Mutating an antibody against a lasso peptide biosynthesis B2 protein

The starting design is an antibody Fv modelled against the lasso peptide biosynthesis B2 protein of a Rhodanobacteraceae bacterium.

Target sequence: MSKFKAKWQAWRALPVSERRQLLRLLMLLPMMHASLALAGYARTRRWCERLSDRPTWQRASAQDIDAARRLTELAAIAGRHGITQASCLRQALVVSTLLRRRGLDAKLQIGVQDDGETFGAHAWVAVDGVATDVPGIEIHHHPLSR

Starting design: VH: EVQLVQSGPELKKPGASVKVSCKASGYTFTDYWINWVRQAPGQGLEWMGWINTDTGKPTYADDFKGRFVFSLDTSVSTAYLQISSLKAEDTAVYYCERLPYFENWGQGTLVTVSS VL: DIQVTQSPSSLSASVGDRVTITCITSTDDGYYWNWYQQKPGKVPKLLISGIDNLEPGVPSRFSGSGSGTDFTLTISSLQPEDVATYYCLQIEINSFTFGQGTKVEIK

Backbone model:
């Protein structure tokens, strides 16, 4: 009961626009999970690219980068609290697709990261070369080498 | 050029200890973690764990919690694997490798444990 | 507790044949896979990282792909120098799991 009450209070503290975005993410992450399970990574990635392809891309403003970081944060919240927990790959696929549909050149990146405590696989989104998953602790992204 | 040079082969009796070294060159040692992998004769690769070269904090795979100890000497850019209370099943080639890109391996150190 | 099953354990094929090696994981959306080649008496050599990223200097006949829990290494046209044992590695947060290996031989 106290955990439910705390989650409800956190939900109510969000702006209405962010609550709406969070609900969308809570639906999209399970759909991405199903696509990866049934169609695999390569086909799922291609479908995401087709749904979000554009003839040209906007240059991201500082405000666009801040909005992209907030969307990434909301996707992580949805990934922790949905009907199934969502990996960073599912989060990055959804976020990159949504940002591209807004006209930003968002790219999915895969590699590894470390934060001094953990090491492992990571997937993230970069907009105009800027990673959107900028945490408050020391994290080092290592994209796949050429 | 990045290089990881390991200490030479060891022949030990059961119950002894061994310390394998892995000396790094060609890069800033504390910027890259060191991974340890073993391969018993005729067997596959087995992950043992890694050590954060910046903090010295090790992480061990479940099967290697106990007799296996990772350590560092950053003054000579060297990582160490120490195995205590050696058993015959510890006979293997032990590799160090540099994270995060998994492409730079030491040449391996054969540790043979026989009575 | 991540489990990786690599198959086949060995295979024999002719020069020019297409060879496929498969790793199956117990995780439902693994996405960071390495493939290694190890020749007798040599250290492992990284061929493929991150499912399908071909490492520099690796011949283009090598490729990686993945679908759900199944991940494959393909050699499109087997060459004599490809005789080796091949290993997959799944990388997750604080978890490195090798497949058991596949010995590839020429008939």
């Amino acid at each position: 009961m106290s955990k439910f009450k705390a989650k409800w209070q956190a939900w109510r503290a969000l702006p209405v626009s962010e609550r709406r975005q969070l609900l969308r993410l809570l639906m999209l992450l399970p759909m991405m999970h199903a696509s990866l399970a049934l169609a695999g990574y390569a086909r799922t990635r291609r479908w995401c690219e087709r749904l979000s392809d554009r003839p040209t891309w906007q240059r991201a403003s500082a405000q666009d980068i801040d909005a992209a970081r907030r969307l990434t944060e909301l996707a992580a919240i949805a990934g922790r609290h949905g009907i199934t927990q969502a990996s960073c790959l599912r989060q990055a696929l959804v976020v990159s697709t949504l940002l591209r549909r807004r006209g930003l050149d968002a790219k999915l990146q895969i590699g590894v990261q470390d934060d001094g405590e953990t090491f492992g696989a990571h997937a993230w989104v970069a907009v105009d070369g800027v990673a959107t998953d900028v945490p408050g602790i020391e994290i080092h992204h290592h994209p796949l080498s050429r | 050029e990045v290089q990881l040079v390991q200490s030479g082969p060891e022949l030990k009796k059961p119950g002894a200890s061994v310390k394998v070294s892995c000396k790094a060159s060609g890069y800033t040692f504390t910027d890259y973690w060191i991974n340890w992998v073993r391969q018993a004769p005729g067997q596959g690769l087995e992950w043992m764990g890694w050590i954060n070269t910046d903090t010295g904090k090790p992480t061990y795979a479940d099967d290697f919690k106990g007799r296996f100890v990772f350590s560092l000497d950053t003054s000579v850019s060297t990582a160490y694997l120490q195995i205590s209370s050696l058993k015959a099943e510890d006979t293997a080639v032990y590799y160090c490798e540099r994270l995060p890109y998994f492409e730079n391996w030491g040449q391996g150190t054969l540790v043979t444990v026989s009575s | 507790d991540i489990q990786v099953t690599q198959s086949p354990s060995s295979l024999s094929a002719s020069v020019g044949d297409r060879v496929t090696i498969t790793c199956i994981t117990s995780t439902d959306d693994g996405y960071y896979w390495n493939w290694y080649q190890q020749k007798p008496g040599k250290v492992p050599k990284l061929l493929i990282s991150g499912i399908d990223n071909l490492e520099p200097g690796v011949p283009s006949r090598f490729s990686g792909s993945g679908s759900g829990t199944d991940f494959t290494l393909t050699i499109s046209s087997l060459q004599p120098e490809d005789v080796a044992t091949y290993y997959c590695l799944q990388i997750e947060i604080n978890s490195f799991t090798f497949g058991q290996g596949t010995k590839v031989e020429i008939k």

All structures and binding effects here are computed predictions, not experimental measurements. Numbering runs sequentially along each chain rather than following an antibody scheme.

Heavy-chain W33, W50, L99, P100 and F102 gather with light-chain F96 around the target's F119. Light-chain Y31 and Y32 lie against the target strands carrying I110 and A121. Each variant is made from the best design so far, called the parent.

1. Heavy-chain F102V/E103I changes two CDR-H3 residues: F102 rests against the target's V112 and F119, while E103 has no lasting contact. The substitutions are predicted to reduce affinity sharply. The variant cannot be placed reliably on the target, so contacts offer no explanation, though losing the aromatic ring may contribute.

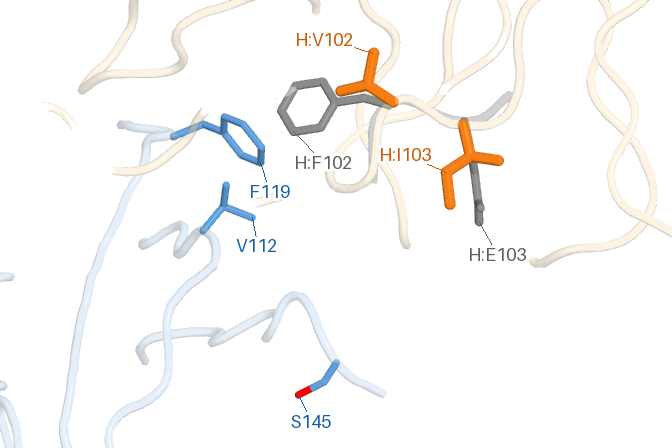
Heavy-chain F102V/E103I near target V112, F119 and S145, with old side chains in gray, new ones in orange and target residues in blue. Here and below, any dashes link polar atoms that lie close in one sampled model; the text follows the consensus of the predictions, so the two can differ.

2. Light-chain D29N/S49W alters an aspartate that hydrogen-bonds to target S87 and pairs with R90, plus a framework serine that grazes target L144. For modelled binding, the pair is very harmful. No dependable binding arrangement emerges. Either the missing charge or the added bulk could be responsible.

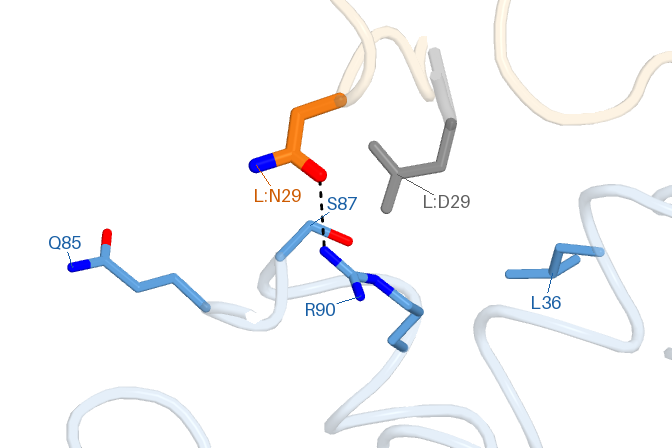
Light-chain D29N beside target L36, Q85, S87 and R90.

3. Heavy-chain W33R replaces a CDR-H1 tryptophan lying across target D114, G116, T118 and F119. With this mutation, recognition of the target is expected to improve. Arginine forms a salt bridge with D114, hydrogen-bonds to the G116 backbone and still leans on F119. Its long stem and positive tip probably suit a site that is both aromatic and acidic. Light-chain G66 also gains a backbone hydrogen bond with target Y41. This variant becomes the parent.

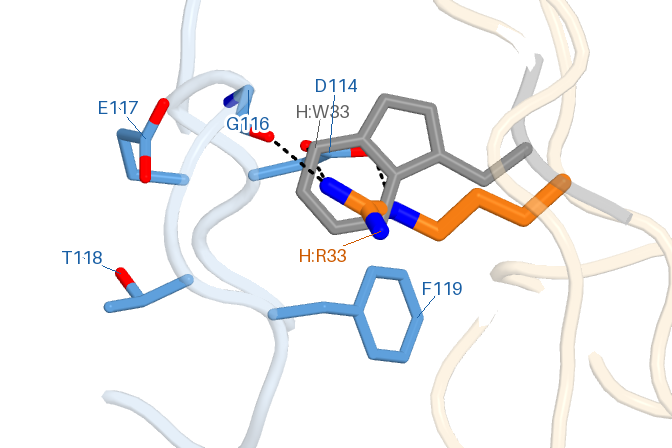
Heavy-chain W33R with target D114 and G116 through F119.

4. Heavy-chain P100E comes with light-chain D52N. The CDR-H3 proline sits against target V112, F119 and H142, and the CDR-L2 aspartate pairs with target R45. Relative to the parent, this is a much poorer predicted binder. E100 keeps the F119 contact but brings negative charge close to target D114, and heavy-chain Y101 leaves target H142. N52 loses the salt bridge and only brushes target L144. Both charge changes are plausible causes.

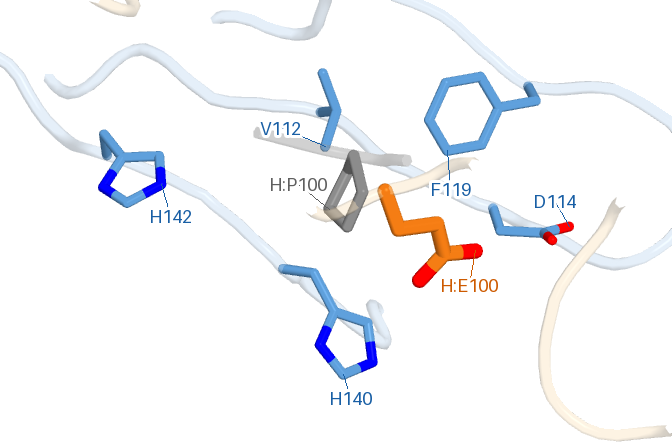
Heavy-chain P100E among target V112, D114, F119, H140 and H142.

5. Heavy-chain E103Q is paired with light-chain N94L. E103 now forms a salt bridge with target R146, while N94, in CDR-L3, touches target T118 and bonds to the F119 backbone through both its side chain and main chain. The substitutions greatly reduce computed affinity. Q103 scarcely reaches R146, L94 lacks the side-chain hydrogen bond, and light-chain G66 releases target Y41. These polar losses probably matter, but their shares cannot be separated.

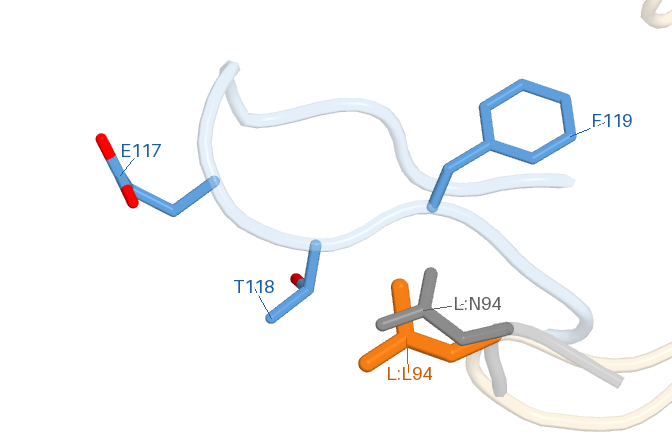
Light-chain N94L alongside target E117, T118 and F119.

6. Heavy-chain R33N and light-chain I93L change the arginine that engages target D114, G116 and F119, and a CDR-L3 isoleucine resting on target G120. For predicted binding, the combination is severely damaging. The complex is too uncertain to read contacts from. Asparagine cannot make arginine's salt bridge, which is one possible reason.

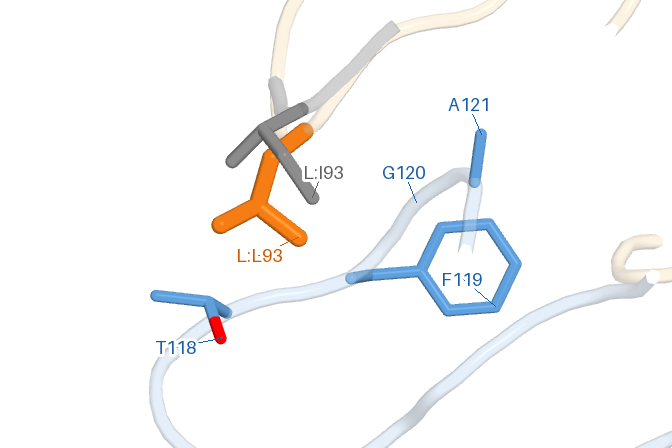
Light-chain I93L next to target T118 through A121.

7. Light-chain Y32L/I93V shrinks both that isoleucine over target G120 and a CDR-L1 tyrosine covering target I110, G111, V112, A121 and L144. Should both mutations be made, recognition is predicted to improve. L32 retains G111, A121 and L144, while V93 only skims the surface. Light-chain N53 gains contact with target S145, and light-chain S67 and E92 bond to the target backbone at A37 and A121, respectively. Smaller side chains may let the light chain settle closer. Both mutations pass into the new parent.

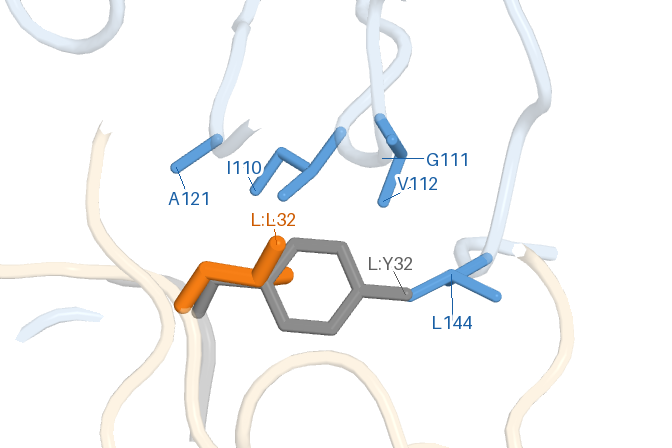
Light-chain Y32L with target I110, G111, V112, A121 and L144.

8. Light-chain L32E/V93T revisits the leucine on target G111, A121 and L144 and the valine skimming target T118 through A121. Compared with the parent, the variant is modelled as a far weaker binder. E32 holds only A121, and T93 stays marginal. Some contacts appear elsewhere, but light-chain Y31 loses target I110 and its bond to A123. A carboxylate is probably ill suited to this nonpolar patch, although it is not tested alone.

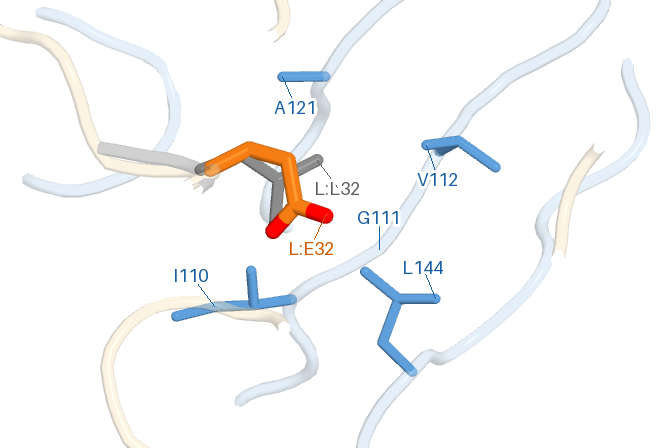
Light-chain L32E with target I110, G111, V112, A121 and L144.

9. Heavy-chain R33H exchanges the arginine that pairs with target D114 and also contacts G116 and F119. The substitution strongly reduces predicted affinity. Histidine touches and hydrogen-bonds to D114 but gives up the salt bridge and the other partners. Being shorter and mostly uncharged, it apparently cannot span the site as arginine does.

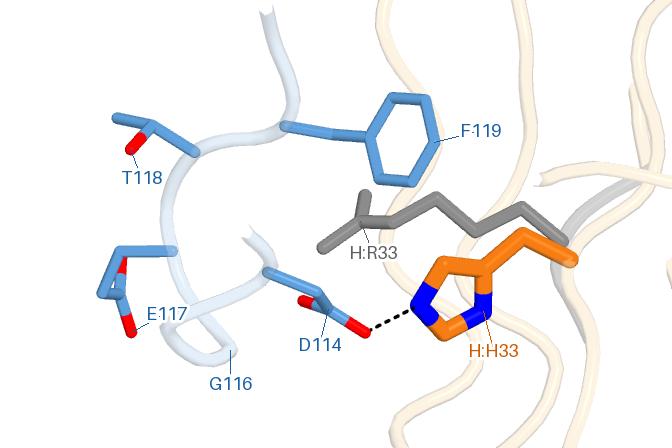
Heavy-chain R33H near target D114 and G116 through F119.

10. Heavy-chain R33N, this time alone, replaces the same partner of target D114, G116 and F119. For computed binding, it is highly detrimental, and no trustworthy placement results. This mutation could therefore account for variant 6 by itself. Since tryptophan also gives a well-defined complex, reach to F119 may matter here alongside charge.

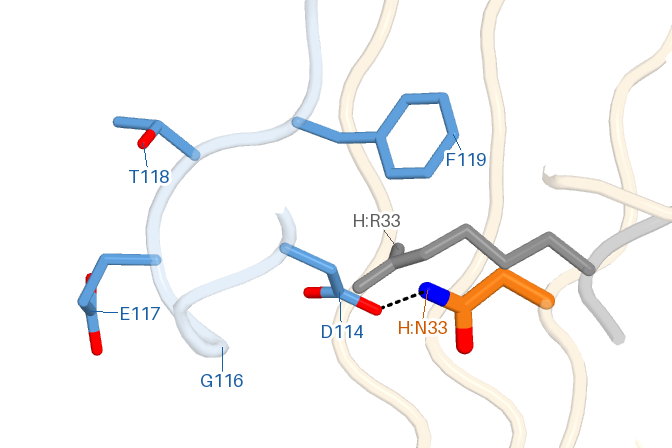
Heavy-chain R33N near target D114 and G116 through F119.

11. Light-chain L54G/E92D changes a CDR-L2 leucine that grazes target R146 and a CDR-L3 glutamate bonded, backbone to backbone, with target A121. With both in place, predicted recognition continues essentially unaltered. Both contacts persist, probably because neither depends much on the side chain. The parent is kept.

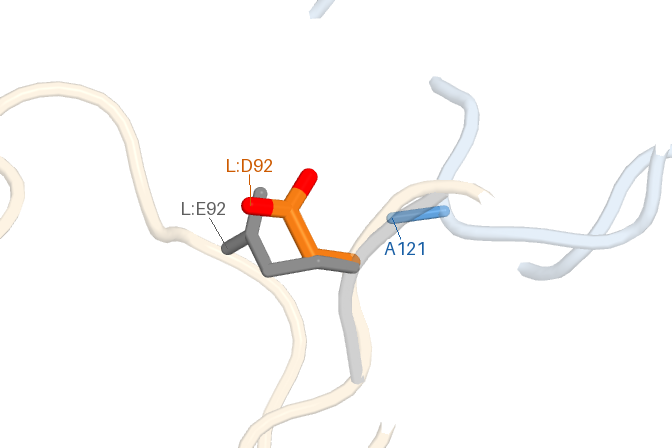
Light-chain E92D beside target A121.

12. Heavy-chain P100V swaps the proline nestled against target V112, F119 and H142. Relative to the parent, it makes the antibody a poorer predicted binder. Valine touches the same residues, but heavy-chain Y101 loses its hold on H142 and light-chain N53 its bond to target L144. A new salt bridge from light-chain E55 to target R146 does not appear to compensate. Proline's rigidity may help position the loop.

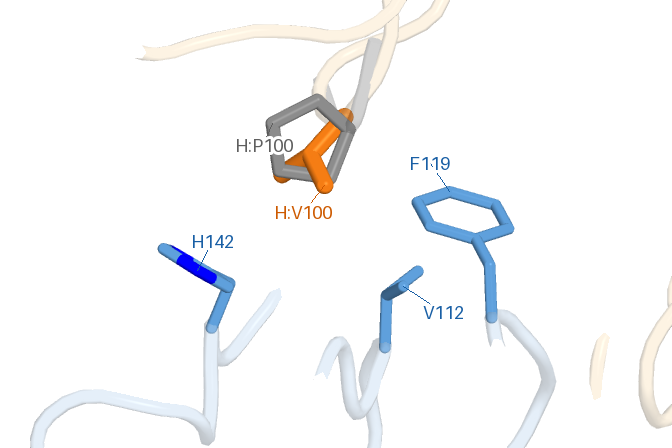
Heavy-chain P100V against target V112, F119 and H142.

13. Light-chain Y31R replaces a CDR-L1 tyrosine tucked among target S87, L89, I110 and A121 through A123, with hydrogen bonds to the H122 and A123 backbones. The substitution cuts modelled affinity steeply. Arginine merely brushes A121, and light-chain contacts with target Y41 and A37 disappear. The ring likely fills a pocket that a flexible, charged side chain fits poorly.

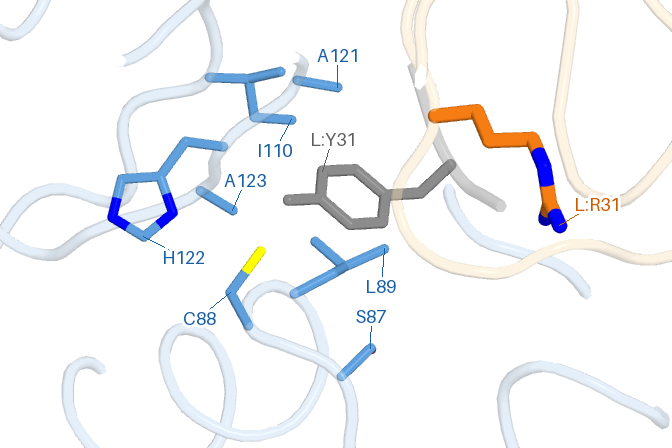
Light-chain Y31R amid target S87 through L89, I110 and A121 through A123.

14. Light-chain N53T changes a CDR-L2 asparagine that lies on target S145 and bonds to the L144 and R146 backbones. For predicted binding, it is of little consequence. Threonine keeps the L144 bond and rests against S145 and R146, apparently an even trade. The parent stays.

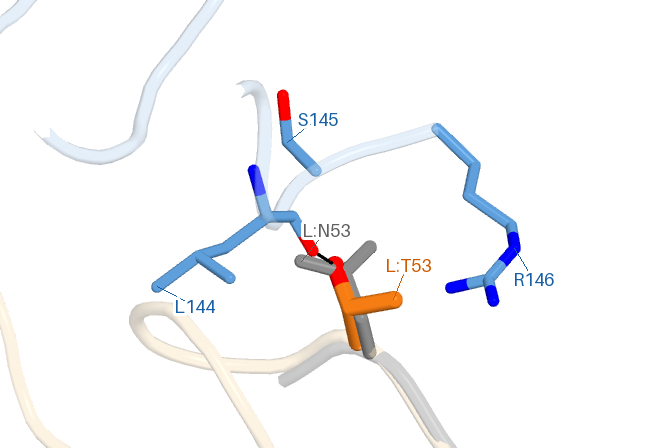
Light-chain N53T along target L144, S145 and R146.

15. Light-chain Y31W/E92L alters the tyrosine in the pocket by target L89 and I110, and the glutamate whose backbone pairs with target A121. Should these be made, recognition is expected to improve. Tryptophan gives up tyrosine's hydrogen bonds but fits against target C88, L89, I110 and A121 through A123. L92 preserves the backbone bond, and light-chain I51 now reaches target I110. The larger ring may fill the pocket better, though the gain belongs to the pair. This variant becomes the parent.

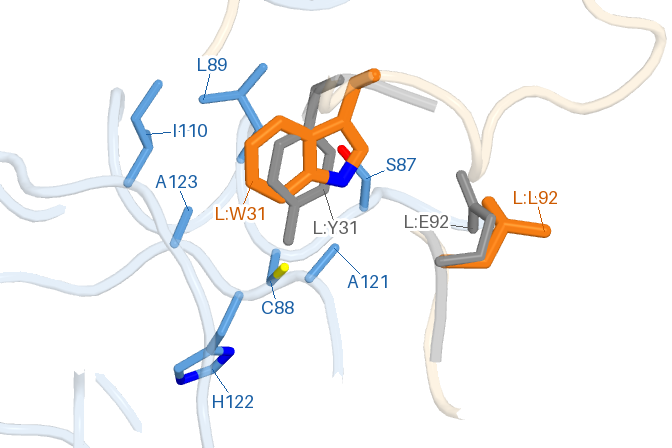
Light-chain Y31W/E92L amid target S87 through L89, I110 and A121 through A123.

16. Light-chain E55Q neutralizes a CDR-L2 glutamate with no persistent target contact. Relative to the parent, the result is a roughly equivalent predicted binder. Glutamine also finds no regular partner, which likely explains the tolerance. Contacts gained by light-chain L32 and S49 bring no clear advantage, and the mutation is not kept.

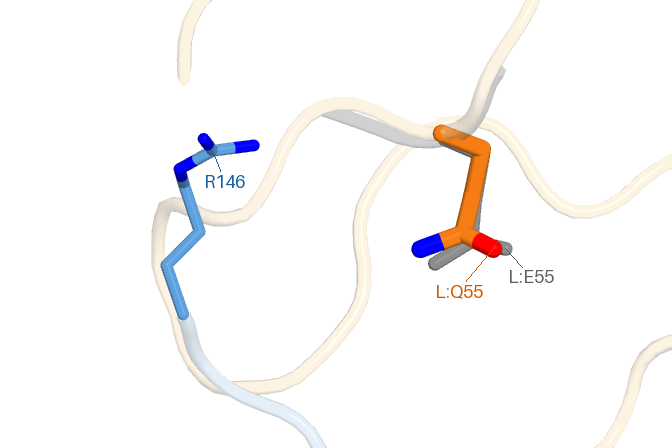
Light-chain E55Q near target R146.

The best design overall is variant 15, carrying heavy-chain W33R and light-chain Y31W/Y32L/E92L/I93V. It is predicted to bind far better than the starting design, with a confidently modelled interface.

Final design: VH: EVQLVQSGPELKKPGASVKVSCKASGYTFTDYRINWVRQAPGQGLEWMGWINTDTGKPTYADDFKGRFVFSLDTSVSTAYLQISSLKAEDTAVYYCERLPYFENWGQGTLVTVSS VL: DIQVTQSPSSLSASVGDRVTITCITSTDDGWLWNWYQQKPGKVPKLLISGIDNLEPGVPSRFSGSGSGTDFTLTISSLQPEDVATYYCLQILVNSFTFGQGTKVEIK

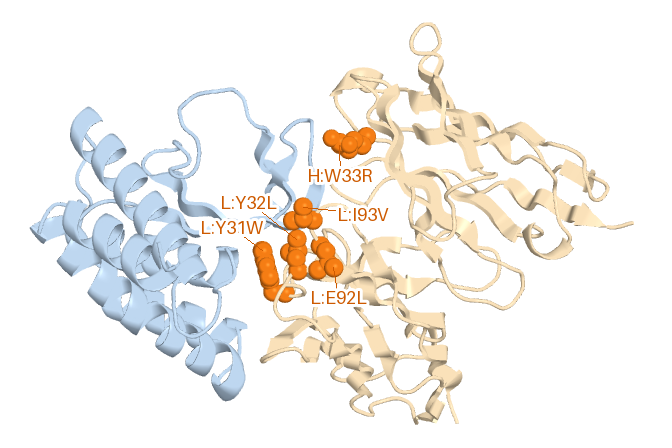
The final complex, with the target in pale blue, the antibody in pale orange and side chains that differ from the start as orange spheres.

The predictions favor a binder that surrounds target F119 and V112 with nonpolar side chains and meets D114 with a long, positive one. That means arginine at heavy-chain 33 and proline at heavy-chain 100, probably with heavy-chain F102 retained. Light-chain 31 does best with a large aromatic ring in the pocket by target L89 and I110, while light-chain 32 and 93 are favored together as modest aliphatic residues. Light-chain 53, 54, 55 and 92 tolerate the changes tried.

The predictions argue against histidine or asparagine at heavy-chain 33, valine at heavy-chain 100 and arginine at light-chain 31. Paired mutations also suggest, less firmly, avoiding acids at heavy-chain 100 and light-chain 32, and preserving both the existing salt bridges and the hydrogen bond from the light-chain N94 side chain to the target backbone.